# Fitting a helical minibinder to a DUF1499 protein

How can a helix cover exposed leucines and aromatic rings while also satisfying the charges and loop backbone between them? This site on a DUF1499 domain-containing protein from Nitrospirota poses that problem to a 92-residue minibinder.

Target: MIRSLQPCPSSPNCVSTQASGQGHGILPYRYQKTLAEAKETLKTIVADLPRAKLVEEDGDYLHYEFTSLLLRFVDDVEFVFDDATRTIHFRSASRTGYSDLGVNRRRMEEIRVVVEGRL

Starting binder: MLEKVLKFVIKTISQLRKIEYKLDNGLEDPNILRKKLGKVKSDVEKFFTVIIEIFENNKELHPYVDAAKEIRHDFLRIIANLGFKIEMKMAQ

Modelled complex:
Amino acid sequence: MIRSLQPCPSSPNCVSTQASGQGHGILPYRYQKTLAEAKETLKTIVADLPRAKLVEEDGDYLHYEFTSLLLRFVDDVEFVFDDATRTIHFRSASRTGYSDLGVNRRRMEEIRVVVEGRL
Amino acid sequence: MLEKVLKFVIKTISQLRKIEYKLDNGLEDPNILRKKLGKVKSDVEKFFTVIIEIFENNKELHPYVDAAKEIRHDFLRIIANLGFKIEMKMAQ
């Protein structure tokens, strides 16, 4: 069984591939390569994003913190690789506040554009 | 031009801190604070619309376009969250 991502809170500052609440859902990433190759590709891409910091890695799990430029908002991005289905599940959520003005969804969709074709 | 952005940023942070301080301490009617916050939001939107356009069309300033957009976004996030806090106070 893959590690489950925490559910999103009711606030509209969280997206998750495993969310059931309205407005939180987002499609996962898919990969064709081995788990090890897909994981390293994703890590390389995320490492190039501004103010992304890997804070935990454990088997098929990655946790990044993203910090905003001026006011130091922190968003948590967690990835879980399900190798049986060749699927990367994820959750992108702000630590504080109510609204993120769509930044968590936008981040994950921008990463999707870069990773698709490379996984 | 970068000096103008810095001055605006400092002023805007001060305005937002004053609104939050007054809200937290019950020093002003939340309806008045909501109106003041709306003015700050309008000023942020107007200022950065102009600044980003100038930066996009000026070779020397073009490298700062992304930073300007990020600063605008950060302000709009804190404004939205302070607005939510005001609405919660008014619902009590």

All structures here are computed rather than measured, so read every effect on binding as a prediction. Each trial changes the running best, initially the starting binder. Changed residues belong to the binder, and the partners they touch belong to the target.

## The middle of helix 3

Q: Trial 1 combines p.His73Trp, p.Asp74Tyr and p.Arg77Ser. Binder His73 touches target Leu101, Asp74 hydrogen-bonds to target Ser68 and the Leu70 and Leu71 backbone, and Arg77 forms a salt bridge with target Asp75. Do we lose affinity?

A: Yes, predicted affinity falls sharply. No reliable bound arrangement emerges. Losing polar anchors is a plausible cause, but no single change can be blamed.

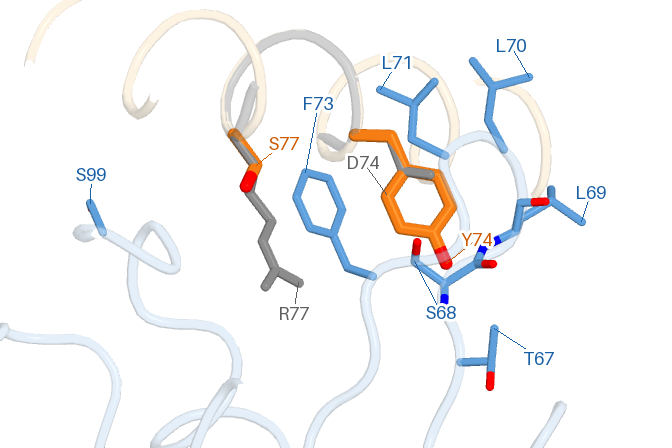
Changes p.Arg77Ser and p.Asp74Tyr overlaid on the earlier pose near target Ser68, Leu70 and Phe73, with old side chains gray, new ones orange and target residues blue. Dashes in these pictures mark polar contacts in a single prediction; the text counts only contacts that most of the models share.

Q: Trial 2 makes p.Arg77Met alone. Besides its salt bridge, binder Arg77 hydrogen-bonds to target Ser94 and lies against Phe73, Asp100 and Leu101. Is this variant going to bind worse?

A: Yes, it is predicted to bind worse. Its placement is uncertain, but methionine's greasy length probably cannot replace arginine's charged, hydrogen-bonding tip.

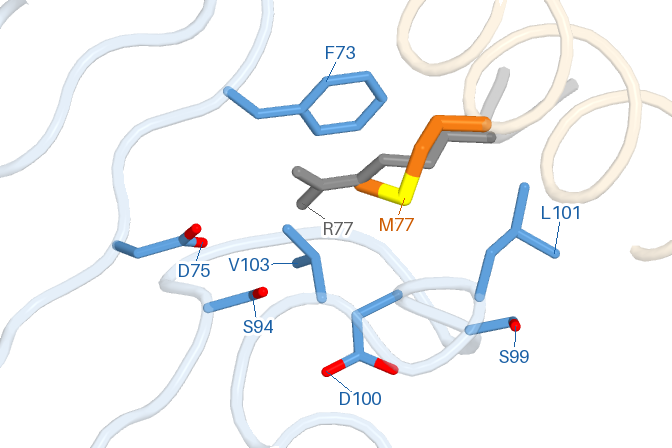
Change p.Arg77Met beside target Phe73, Asp75 and Ser94.

## Around the target's aromatic residues

Q: Trial 3 alters binder Phe84, which rests on target Tyr98. Briefly: what does p.Phe84His do to binding?

A: It improves predicted binding and is carried forward. His84 still meets Tyr98, and binder Ala80 gains contact with target Leu101. A smaller, more polar ring may suit this end of the interface.

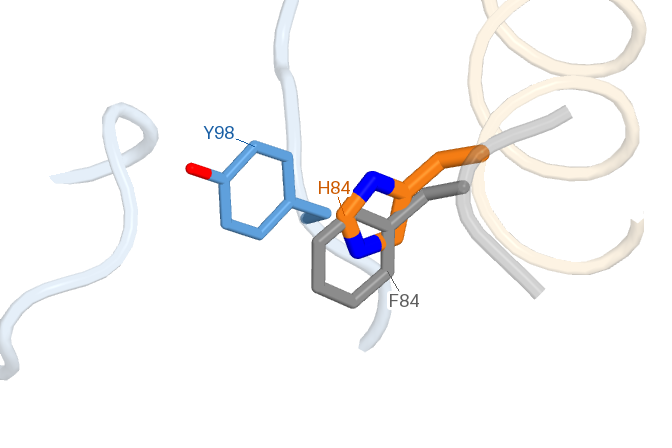
Change p.Phe84His beside target Tyr98.

Q: Binder Ile78 now touches target Arg72 and Phe73. After p.Ile78Leu in trial 4, how well does this binder bind?

A: Far better than before, the prediction says, and this becomes the running best. Leu78 settles against target Leu71. Binder Val9 regains target Leu70, and Asp74 trades a backbone bond at target Leu69 for bonds to Ser68 and Leu71, although binder Arg77 and Ala80 leave target Leu101. Moving the side chain's branch outward may let the target loop seat better.

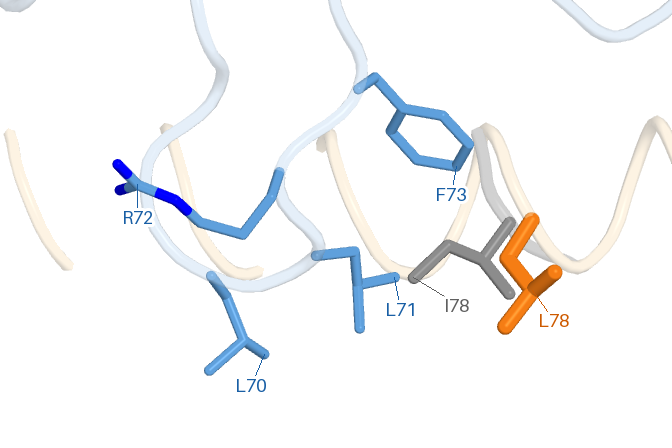
Change p.Ile78Leu beside target Leu71, Arg72 and Phe73.

Q: Trial 5 replaces the binder histidine lying against target Tyr98. Is p.His84Asp an upgrade over the running best?

A: No, it is a predicted downgrade. Asp84 still touches Tyr98, but binder Asn81 loses its bond to the target Ser99 backbone. Histidine's largely neutral ring probably partners the tyrosine better than a short carboxylate does.

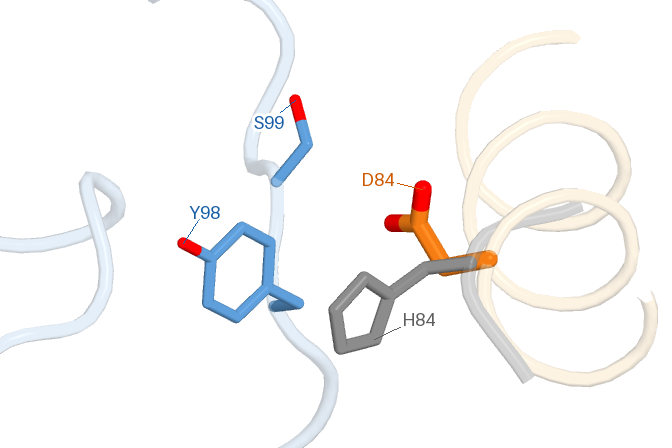
Change p.His84Asp beside target Tyr98 and Ser99.

## The leucine-rich loop and its neighbors

Q: Trial 6 combines p.Asp74Gly, p.Leu76Lys and p.Leu78Val. Binder Asp74 hydrogen-bonds to the target's leucine-rich loop, Leu76 grazes target Leu101, and Leu78 meets target Leu71. Do we lose affinity?

A: Yes, computed affinity drops steeply. There is no dependable pose to inspect. Glycine removes the carboxylate and may loosen the helix, while valine shortens a hydrophobic contact, but their contributions cannot be separated.

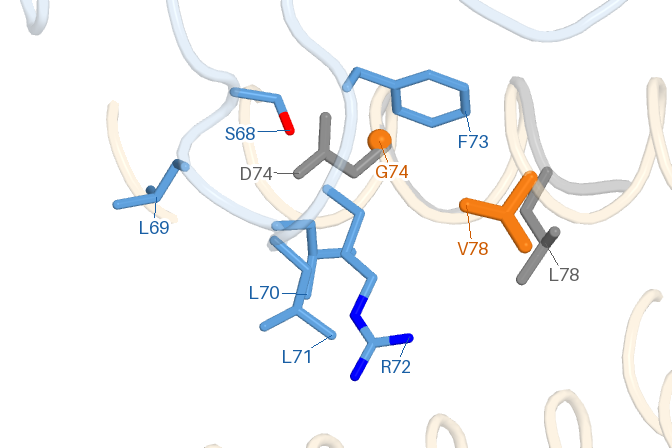
Changes p.Asp74Gly and p.Leu78Val near target Ser68, Leu70 and Leu71.

Q: Trial 7 makes p.Asp74Leu, p.Arg77Leu and p.Asn81Tyr. The old residues bond, respectively, to the target's leucine-rich loop, to Asp75 and Ser94, and to the Tyr98 and Ser99 backbone. Is this variant going to bind worse?

A: Yes, far worse by prediction. The binder cannot be placed with confidence. Hydrophobic replacements probably leave the target's polar groups without partners.

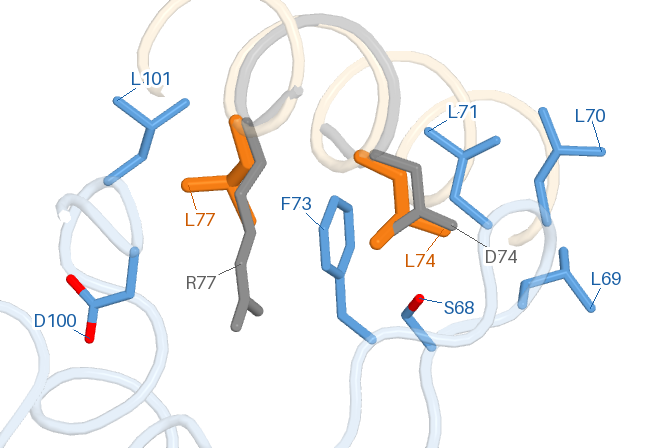
Changes p.Asp74Leu and p.Arg77Leu overlaid on the earlier pose near target Ser68, Phe73 and Leu101.

Q: Trial 8 combines p.Val9Ile, p.His73Gly and p.Asp74Glu. Binder Val9 meets target Leu70, His73 touches target Leu101 and Val103 and hydrogen-bonds to Arg106, and Asp74 holds the loop. Briefly: the effect on binding?

A: Essentially none is predicted, so the running best stays. Ile9 only brushes Leu70, and Gly73 has no lasting contact. Glu74 keeps the loop bonds and also reaches target Leu69 and Phe73, while binder Ala80 regains target Leu101. Gains and losses may cancel.

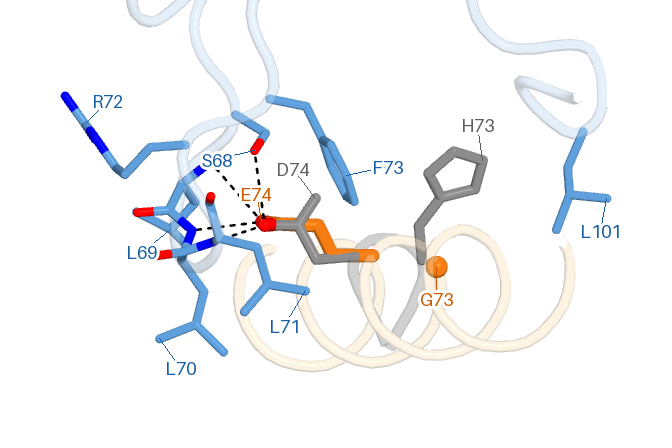
Changes p.Asp74Glu and p.His73Gly near target Ser68, Phe73 and Leu101.

Q: Trial 9 makes p.Asn58Ser, p.His73Gln and p.Leu82Ile. Of the old residues, only His73 steadily touches the target, at Leu101, Val103 and Arg106. How well does the binder bind afterward?

A: It is expected to bind better, and all three changes are carried forward. Gln73 touches only Val103, while Ser58 and Ile82 find no steady partners. The contacts do not explain the gain.

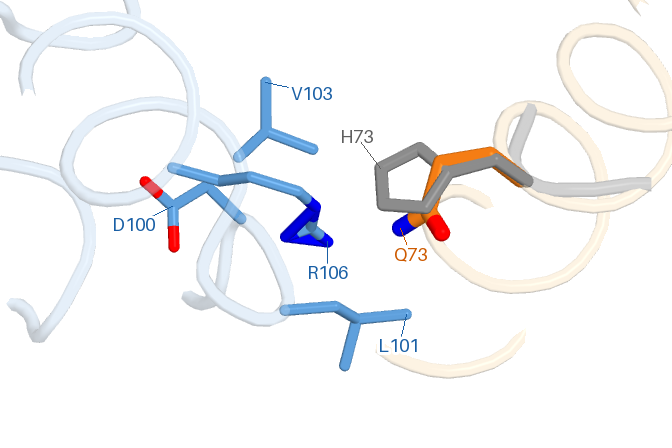
Change p.His73Gln beside target Leu101, Val103 and Arg106.

Q: Trial 10 combines p.Ala67Ile, p.Asp74Glu and p.Ala91Lys. Binder Ala67 grazes target Leu69, Asp74 holds the loop and now touches target Phe73, and Ala91 has no steady partner. Is this an upgrade?

A: No, it is a computed downgrade. Ile67 still only grazes Leu69, Lys91 stays unengaged, and Glu74 adds a Leu69 backbone bond but loses Phe73. Target Leu70 gains binder Ile13 and loses binder Ile71. This trial alone cannot assign the cost.

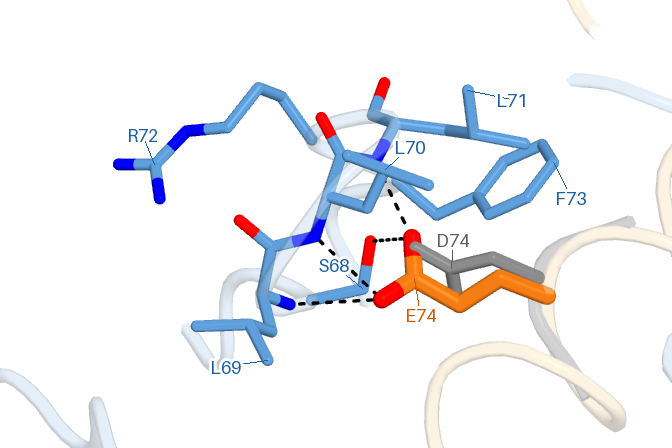
Change p.Asp74Glu beside target Ser68, Leu69 and Phe73.

Q: Trial 11 alters only binder Asp74, with its loop bonds and contact with target Phe73. If we make p.Asp74Glu, do we lose affinity?

A: Yes, modelled affinity falls. Glu74 bonds to target Ser68 and the backbone of Leu69, Leu70 and Leu71, but again loses Phe73. The extra methylene may fit less neatly despite the added bond. In trial 8, where Glu74 touches Phe73, different neighbors may accommodate it.

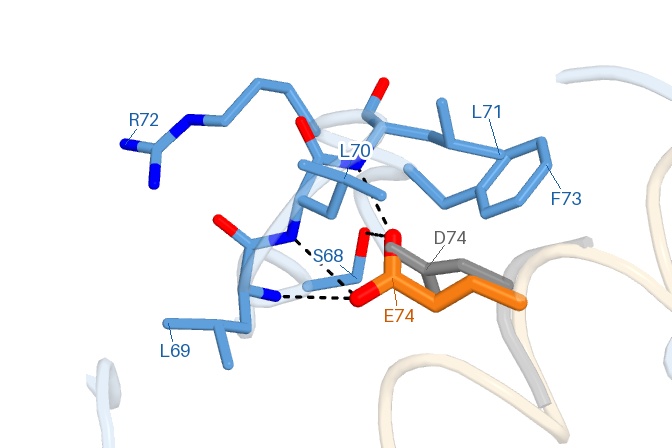
Change p.Asp74Glu alongside target residues Ser68 through Phe73.

Q: Trial 12 makes p.Glu70Met, p.Phe75Glu and p.Leu76Ser. Binder Glu70 forms a salt bridge with target Arg51 and touches Leu69, Phe75 meets target Leu70, and Leu76 skims target Leu101. Is this variant going to bind worse?

A: Yes, much worse in the model. Met70 touches target Pro50 and Leu69 without a salt bridge, Glu75 loses Leu70, and Ser76 remains marginal. Binder Asp74 also lets go of target Leu71. Removing a charge pair and hydrophobic cover together probably unsettles the loop.

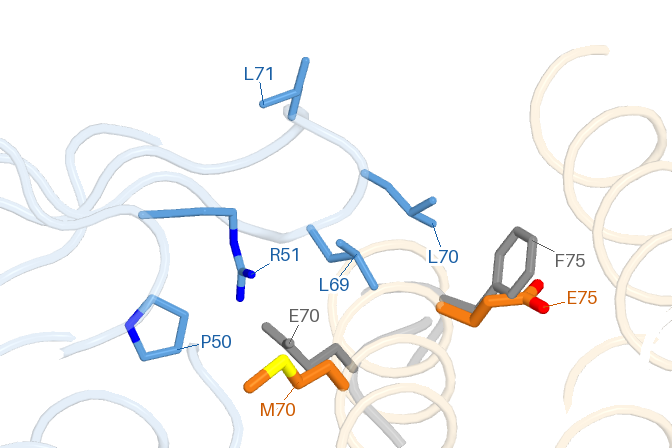
Changes p.Glu70Met and p.Phe75Glu near target Arg51, Leu69 and Leu70.

Q: Trial 13 enlarges binder Ala67, which just reaches target Leu69. Briefly: p.Ala67Leu and binding?

A: It impairs predicted binding. Leu67 makes fuller contact with Leu69, but binder Ile71 loses target Leu70, as in trial 10. Bulk here may nudge the loop out of place.

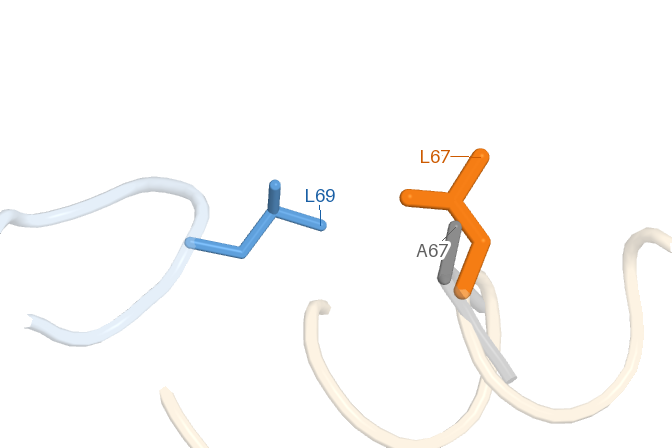
Change p.Ala67Leu beside target Leu69.

## Charged positions on helices 2 and 3

Q: Trial 14 combines p.Glu70Asn, p.Ile71Ala and p.Arg77Lys. Binder Glu70 and Arg77 pair with target Arg51 and Asp75, and Ile71 meets target Leu70. How well does the binder bind afterward?

A: Far less well, by prediction. No trustworthy pose results. Lysine keeps the charge but lacks arginine's flat hydrogen-bonding group, though either companion change could matter as much.

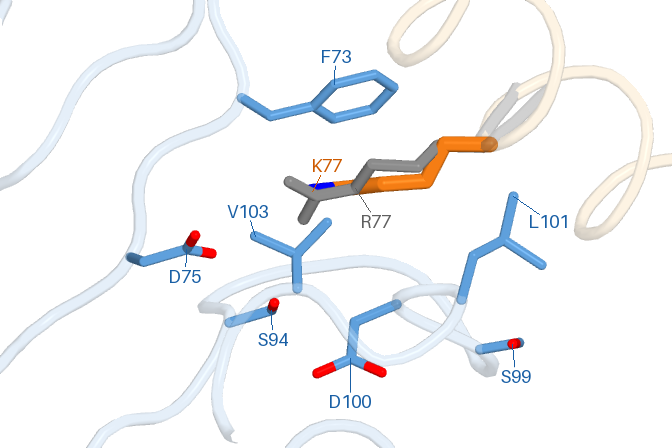
Change p.Arg77Lys beside target Phe73, Asp75 and Ser94.

Q: Trial 15 alters binder Glu45 on helix 2, which has no persistent target contact. Is p.Glu45Leu an upgrade?

A: No, it is a predicted sideways move and is not kept. Leu45 is equally unengaged, which probably explains the indifference.

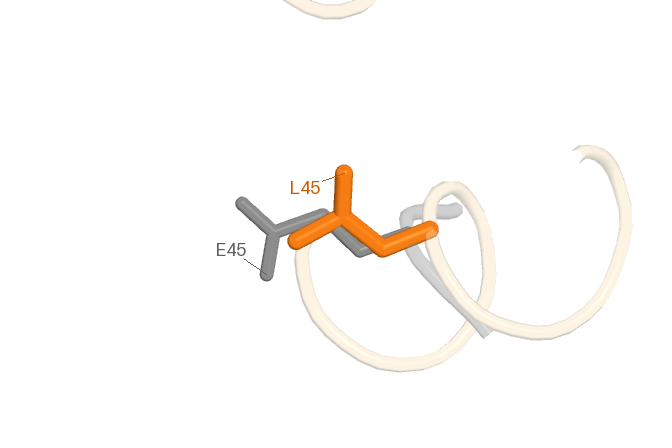
Change p.Glu45Leu, with no target residue near enough to draw.

Q: Trial 16 returns to binder Arg77, which bonds to target Asp75 and Ser94 and touches Phe73, Asp100 and Leu101. If we make p.Arg77Phe, do we lose affinity?

A: Yes, predicted affinity falls. Phe77 retains only Phe73 and Asp100. As with methionine, hydrophobic bulk seems unable to replace the salt bridge and hydrogen bond.

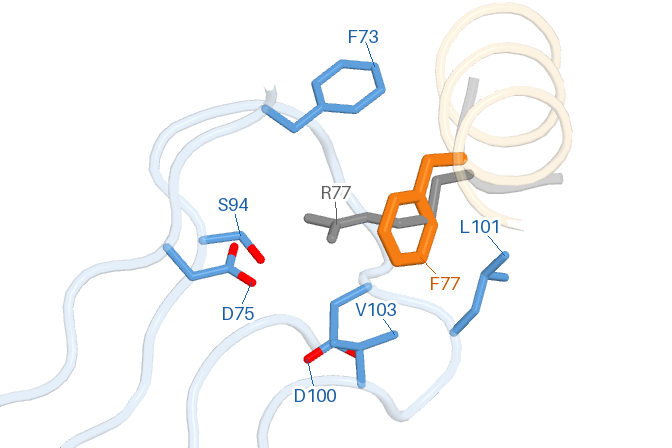
Change p.Arg77Phe beside target Phe73, Asp75 and Asp100.

## Around target Leu70

Q: Trial 17 alters binder Val9, which reaches from helix 1 to target Leu70. Is the p.Val9Tyr variant going to bind worse?

A: Yes, it is computed to bind far worse. Tyr9 still touches Leu70, but binder Asp74 exchanges its bonds to target Ser68 and Leu71 for one to Leu69. The large ring probably displaces the loop, reversing the shift in trial 4.

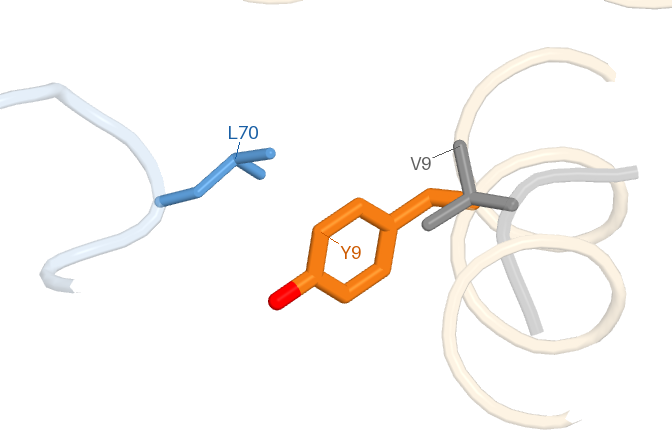
Change p.Val9Tyr beside target Leu70.

Q: Trial 18 shortens binder Ile71, another partner of target Leu70. Briefly: p.Ile71Val and binding?

A: No appreciable effect is predicted, and the change is not kept. Val71 still meets Leu70, suggesting the extra carbon is dispensable, although binder Asn81 loses its bond to target Ser99.

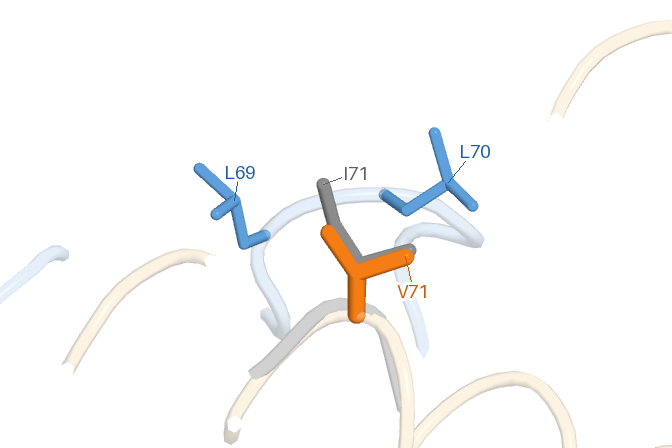
Change p.Ile71Val beside target Leu69 and Leu70.

## The whole interface

The overall best is the design from trial 9, carrying p.Asn58Ser, p.His73Gln, p.Ile78Leu, p.Leu82Ile and p.Phe84His. It is predicted to bind far better than the start, with a confidently modelled interface.

Final binder: MLEKVLKFVIKTISQLRKIEYKLDNGLEDPNILRKKLGKVKSDVEKFFTVIIEIFENSKELHPYVDAAKEIRQDFLRLIANIGHKIEMKMAQ

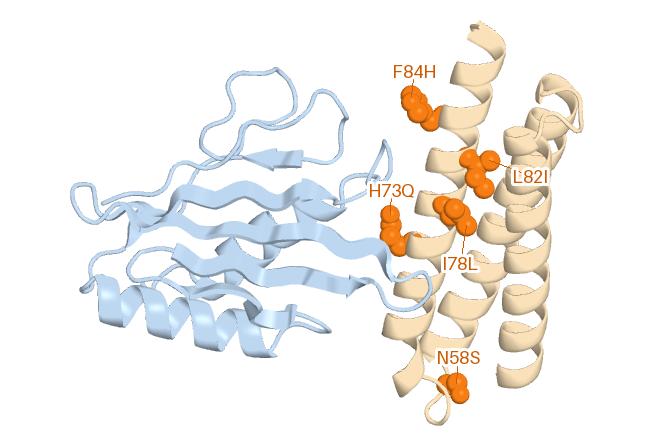
The final complex, with the target pale blue, the binder pale orange and side chains that differ from the start as orange spheres.

The predictions favor a row of polar anchors along binder helix 3. Asp74 holds target Ser68 and the adjoining backbone, and Arg77 engages target Asp75 and Ser94. Binder Glu70 pairs with target Arg51 and Asn81 bonds to the target Tyr98 and Ser99 backbone, though neither is tested alone.

Around these anchors, the predictions favor closely fitted packing: binder Val9, Phe75 and isoleucine or valine at 71 around target Leu70, leucine at 78 against target Leu71, and histidine at 84 against target Tyr98. They disfavor large side chains at binder positions 9 and 67, a longer acid at 74, hydrophobic substitutes at 77 and aspartate at 84.